# Nanobody substitutions at a site on ribonuclease HII

Ribonuclease HII is an enzyme that cleaves RNA in RNA–DNA hybrids.

Target sequence: MIDLYEYENNLYAQNINYIGGVDEVGRGPLIGPVVASCVVLPKDFILEGLTDSKKLSEKKRDKFYSYIIENALAYGIGIIGPEIIDQVNIYQASKLAMLEAIKQVKEKLPLEHVLIDAMPLDLDIPSTSIIKGDSKSISIAAASVVAKVVRDKMMYDLDLKYPEYGFAKHKGYPTKLHLEKIKEYGLIDGYRKTYGPIKELMEETK

The binder was a nanobody of 113 residues, starting from this sequence: QVQLVESGGGLVQPGRSLRLSCAASGYTNSLFYMAWYRQAPGKQRELVASIASLDYIDYADSVKGRFTISRDNGKNTVYLQMNSLKPEDTAVYYCNVNAGPYWGQGTQVTVSS

The target site combined strand residues Y75, I77 and I79 with helical residues, including Y65, E70 and a stretch from V149 to K161. That stretch offered nonpolar side chains (V150, M154) beside charged ones (K153, D157, K161). Both chains are numbered sequentially, without an antibody numbering scheme.

All structures and binding outcomes were computed, and none was measured in the lab. Each round made substitutions in the binder and compared the variant with the incumbent, the best design up to that point.

## 1. Y33I and L54A

Binder Y33 in CDR1 lay against target I79 and M154, and binder L54 in CDR2 against target I80. With both replaced, predicted binding was much weaker, and the variant could not be placed reliably. Both side chains became smaller, which may have removed useful nonpolar surface, but their effects could not be separated.

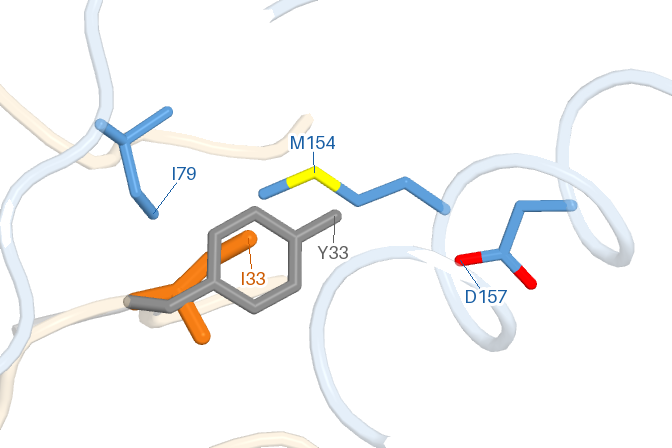
Y33I near target I79, M154 and D157, with the old side chain gray, the new one orange and target residues blue. The close-ups each come from a single predicted structure, whose polar contacts are dashed; the text counts only contacts that most of the models share.

## 2. N29L, Y56T and A99F

Binder N29 rested on target Y75 and hydrogen-bonded to its backbone. Binder Y56 covered target P33, I79, G81, P82 and M154, while A99 in CDR3 met target K153. The combination came out far behind in the prediction, with no dependable binding geometry. A lost polar group, a lost ring or crowding by phenylalanine could each have contributed.

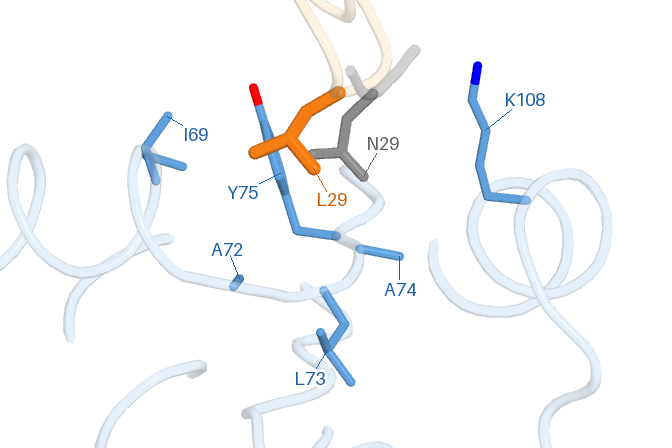
N29L near target L73, A74, Y75 and K108.

## 3. N29S

Here the only substitution was at binder N29, the partner of target Y75. Predicted binding was essentially unchanged, and the starting design remained the incumbent. Serine still touched Y75 and formed a hydrogen bond with it, suggesting that another small polar residue could fill this role.

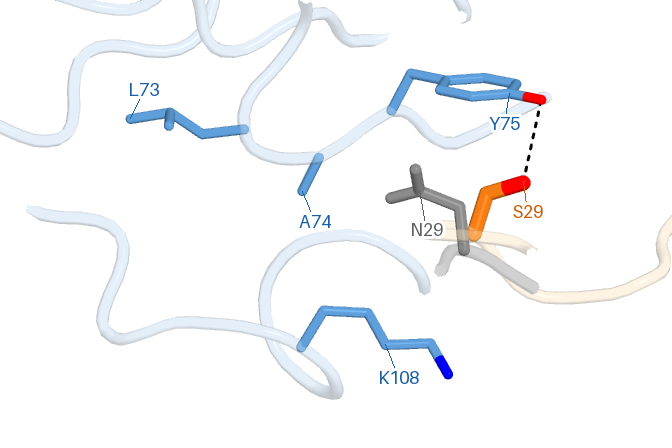
N29S near target A74, Y75 and K108.

## 4. A99V

The methyl group of binder A99 contacted target K153. Valine was predicted to improve binding, and this variant became the incumbent. V99 kept K153 and also reached target V150, although binder Y56 lost contact with target M154. The added methyl groups probably suited the nonpolar surface formed by V150 and the hydrocarbon portion of the lysine.

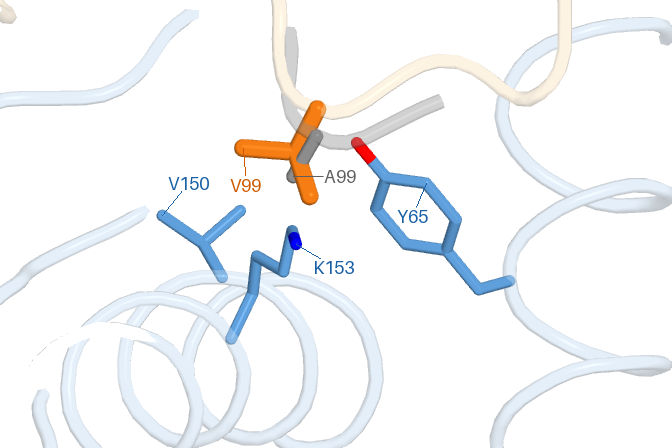
A99V near target Y65, V150 and K153.

## 5. S30F, Y33K and S53G

Binder S30 lay against target Q104, Y33 against target I79 and M154, and S53 against target E100. Together the substitutions were expected to hurt binding severely, and the model found no convincing complex. Placing a charge beside nonpolar I79 and M154 was one plausible cause, though it was not tested alone.

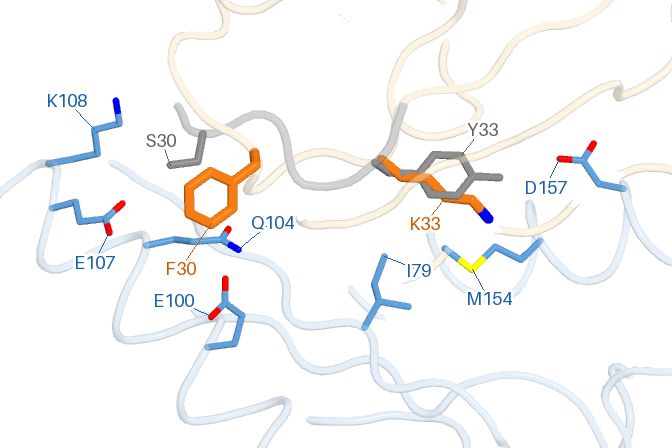
Y33K and S30F, laid onto the earlier design's pose, near target I79, Q104, M154 and D157.

## 6. N29W, L54V and V99W

Binder N29 bonded to the target Y75 backbone, L54 touched target I80, and V99 sat against target V150 and K153. The variant fell far behind the incumbent in the prediction, and its placement was uncertain. The tryptophans may have been too large for positions that had accommodated compact side chains.

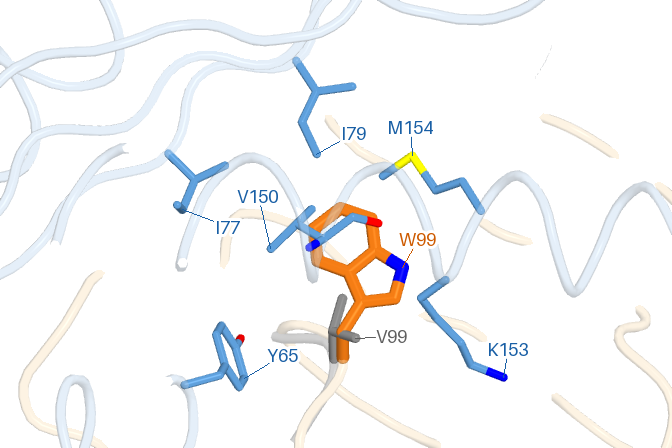
V99W, laid onto the earlier design's pose, near target Y65, V150 and K153.

## 7. S53Y

Binder S53 in CDR2 adjoined target E100. Predicted binding was weaker with tyrosine. The nanobody adopted a different pose, in which Y53 met target G32 and P33. The ring probably did not fit the original arrangement, and its new contacts apparently failed to compensate.

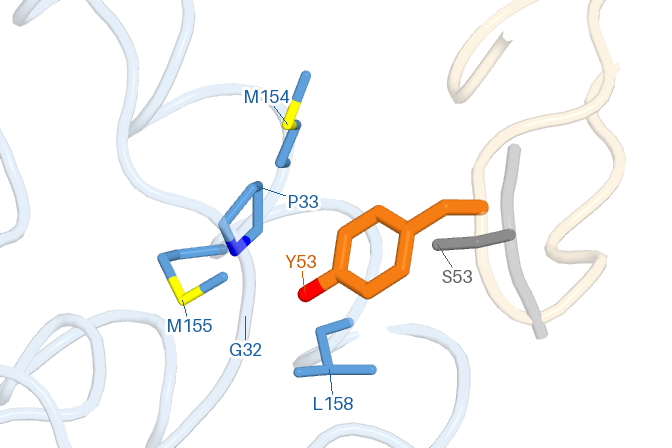
S53Y near target G32, P33 and M154, with the old binder laid onto the new pose.

## 8. T28F and A52V

Binder T28 only grazed target K108, whereas A52 rested on target I79. The pair was predicted to impair binding. F28 found no consistent partner, and V52 stayed on I79. Binder Y33 gained a hydrogen bond to target D157 and binder Y56 regained target M154, but the Y33–M154, S53–E100 and Y56–P82 contacts (binder residue first) disappeared. Extra bulk at position 52 may have displaced its neighbors.

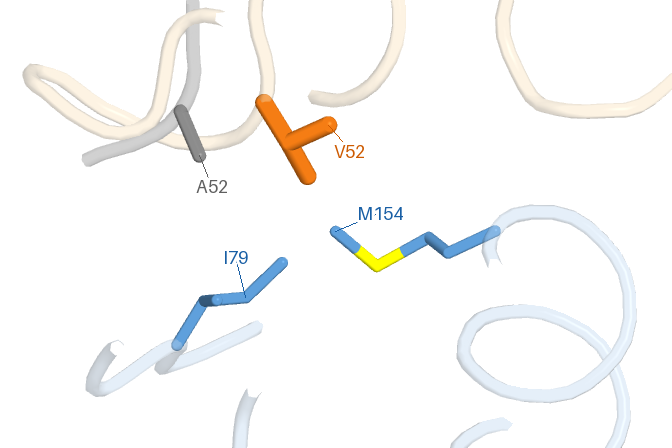
A52V near target I79 and M154.

## 9. N29Q, Y56I and Y59W

Binder N29 engaged target Y75, and Y56 spanned target P33, I79, G81 and P82. The backbone of binder Y59 hydrogen-bonded to target K161. This variant came out behind in the prediction.

Q29 and W59 preserved their predecessors' contacts, but I56 made no lasting contact, and binder Y102 lost its hydrogen bond to target E70. Binder S53 gained a bond to target E100, and binder I57 reached target I79. These gains apparently fell short, with removal of the Y56 ring a likely but unisolated cost.

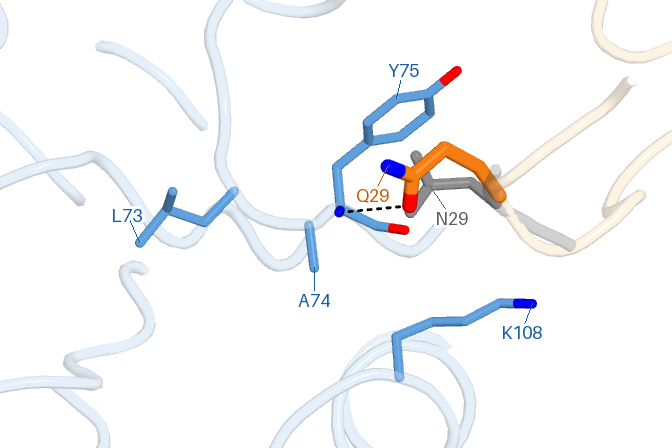
N29Q near target L73, Y75 and K108.

## 10. T28I and Y56R

Binder T28 was at the margin near target K108, while Y56 lay across target P33, I79, G81 and P82. Predicted binding dropped sharply, leaving no trustworthy pose. A flexible, charged arginine may have been a poor replacement for a ring on this largely nonpolar patch, although T28I could also have mattered.

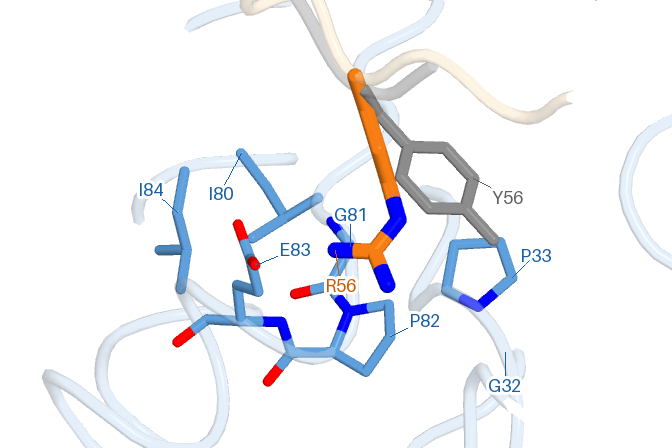
Y56R, laid onto the earlier design's pose, near target P33, G81, P82 and E83.

## 11. T28Y, N29I and S53W

Binder T28 brushed target K108, N29 bonded to the target Y75 backbone, and S53 touched target E100. The set was predicted to impair binding greatly, and no arrangement was well supported. Isoleucine cannot form a side-chain hydrogen bond, and tryptophan may have repeated the difficulty seen with tyrosine at position 53.

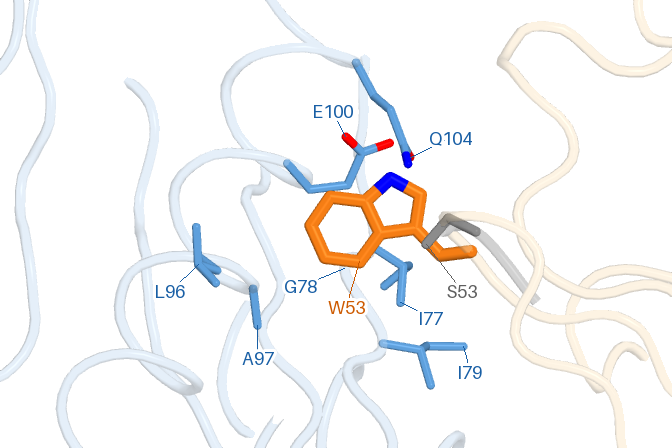
S53W, laid onto the earlier design's pose, near target I77, I79, E100 and Q104.

## 12. S53L, L54N and V99A

Binder S53 contacted target E100, L54 contacted target I80, and V99 contacted target V150 and K153. Predicted binding was stronger, and all three substitutions were carried forward.

L53 only skimmed target I77, I79 and Q104, while N54 formed a hydrogen bond to the target I79 backbone. The restored A99 touched target Y65 as well as V150 and K153. An amide pairing with exposed strand backbone may have helped, but no single substitution could be credited. Valine at position 99 was evidently dispensable in this setting.

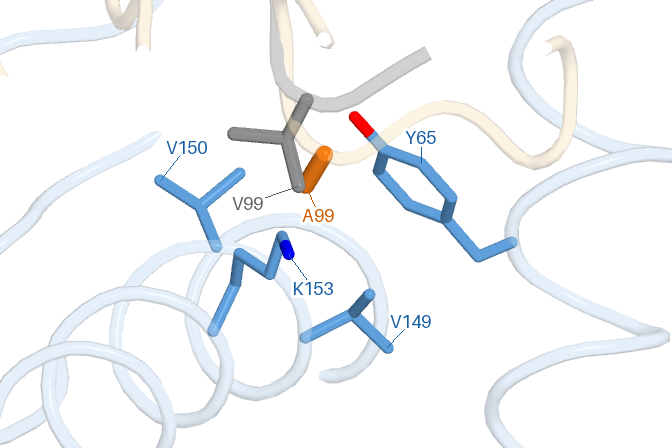
V99A near target Y65, V149, V150 and K153.

## 13. Y33F, Y56M and Y59D

In the new incumbent, binder Y33 lay along target K153, M154 and D157 and hydrogen-bonded to D157. Binder Y56 touched target P33 and P82, and the Y59 backbone bonded to target K161. The substitutions were expected to hurt binding substantially, and the complex was poorly defined. Phenylalanine lacks the hydroxyl suited to D157, one possible cause alongside the loss of the other two rings.

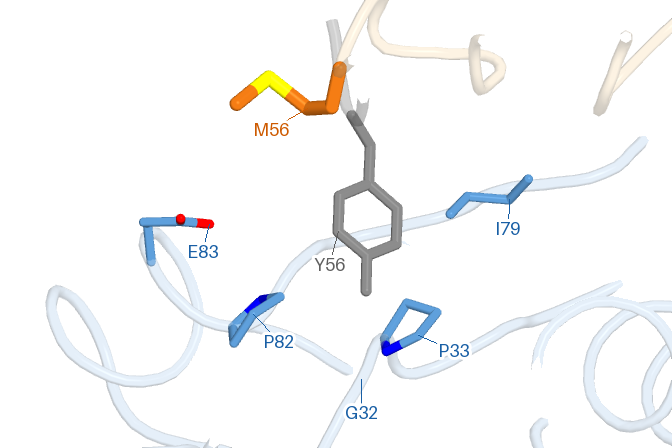
Y56M, laid onto the earlier design's pose, near target P33, I79 and P82.

## 14. L53S and D58I

Binder L53 made only slight contact with target I77, I79 and Q104, while D58 formed a salt bridge with target K161. The variant came out ahead in the prediction and became the incumbent.

S53 just reached target I79, and I58 lightly touched target L158 and K161. Besides the salt bridge, the binder lost the A52 contact with target I79, the N54 bond to its backbone, and the Y56 contact with target P33. These contacts did not explain the gain, but they suggested that neither the salt bridge nor the N54 bond was essential.

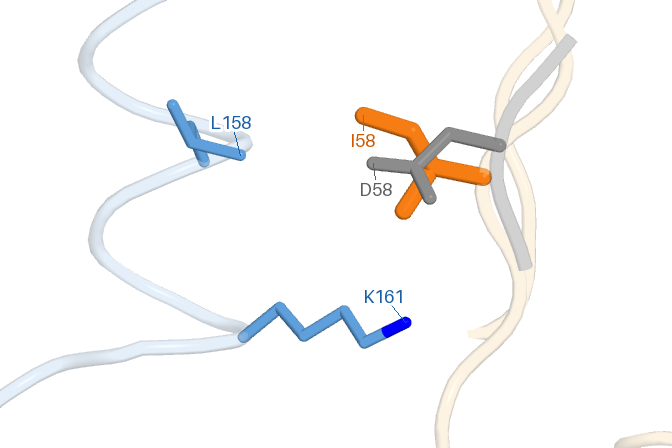
D58I near target L158 and K161.

## 15. L31F, I58T and P101L

Binder L31 had no regular target partner, I58 lightly touched target L158 and K161, and P101 in CDR3 grazed target S66. Predicted binding was weaker. F31 remained unengaged, T58 only brushed K161, and L101 settled against target Y65, S66 and I69.

The pose shifted, letting binder Y27, S30 and F32 engage target Y75, K108 and Y65, respectively. However, binder N29 lost its bond to the Y75 backbone, binder L47 left target L160, and binder A99 left Y65. The new contacts may have come at the expense of better ones.

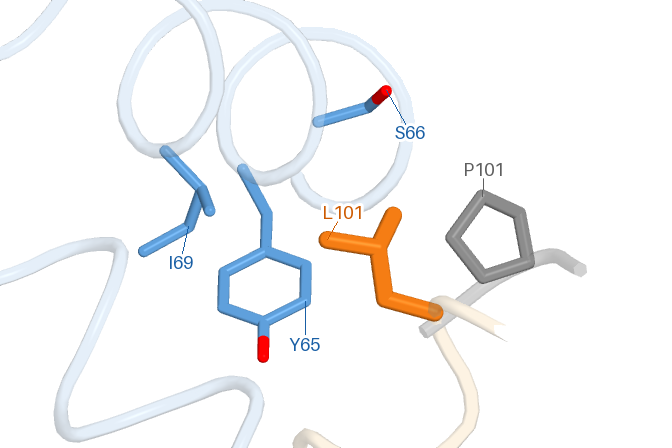
P101L near target Y65, S66 and I69.

## 16. N29R and A52K

Binder N29 rested on target Y75 and hydrogen-bonded to both its backbone and target K108. Binder A52 sat at the fringe of target I79 and M154. The pair came out far behind in the prediction, without a credible pose. Arginine may have been repelled by K108, and lysine may have been ill suited to the nonpolar surface near position 52.

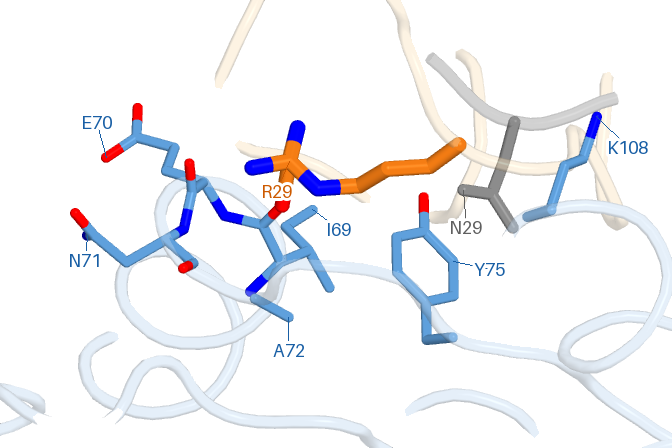
N29R near target E70, Y75 and K108.

## 17. S53M and Y56S

Binder S53 had marginal contact with target I79, as did Y56 with target D189 and G190. Predicted binding was far weaker, and the nanobody's position could not be established. Such slight contacts did not account for so large a loss. Y56 may have supported the shape of CDR2, but S53M could not be excluded as the cause.

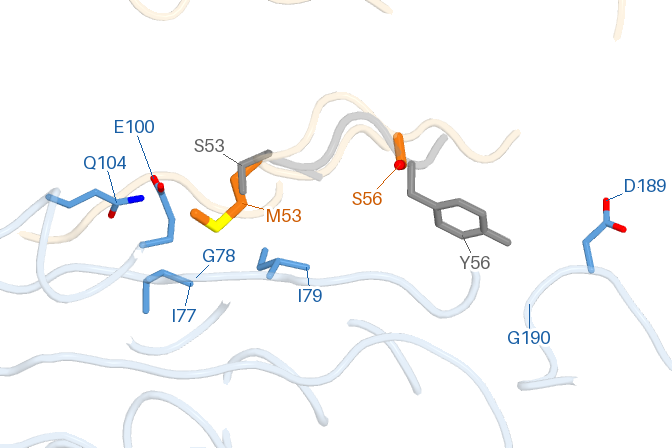
S53M and Y56S, laid onto the earlier design's pose, near target I77, I79, D189 and G190.

## Final design

The best design came from round 14: QVQLVESGGGLVQPGRSLRLSCAASGYTNSLFYMAWYRQAPGKQRELVASIASNDYIIYADSVKGRFTISRDNGKNTVYLQMNSLKPEDTAVYYCNVNAGPYWGQGTQVTVSS

Its predicted binding was much stronger than that of the starting design, and its interface was modelled with confidence. Because positions 53 and 99 had reverted, it differed from the start only by L54N and D58I.

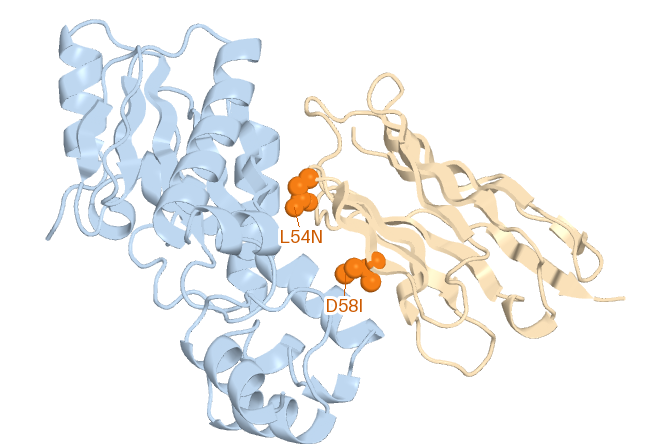
The final complex, with the target pale blue, the binder pale orange and side chains that differ from the start as orange spheres.

## What the predictions favor

The predictions favored a binder that matched the site's mixed chemistry. Binder F32 supplied a nonpolar ring for target I77 and V150. Binder Y33 and framework Y37 lay along the helix bearing K153 and D157, where tyrosine provided both a broad surface and hydrogen bonds to D157. Framework L47 covered target D157 and L160. Target K161 was held by the binder Y59 backbone and a salt bridge from D61, while the binder N98 backbone and Y102 bonded to target Y65 and E70, respectively. Several of these positions were never varied, so their importance was inferred from contacts alone.

Among the varied binder positions, the predictions favored a small polar residue at 29, facing target Y75, and alanine or valine at 99, near target K153. They also favored keeping alanine at 52 and tyrosine at 33 and 56. The best combination had serine at 53, asparagine at 54 against target I79, and isoleucine at 58 near target L158.

The predictions disfavored large rings at 53 and 99, positive charges near target I79 or K108, and added bulk that moved the pose. Of these, only S53Y was tested alone, so the other cautions remain tentative.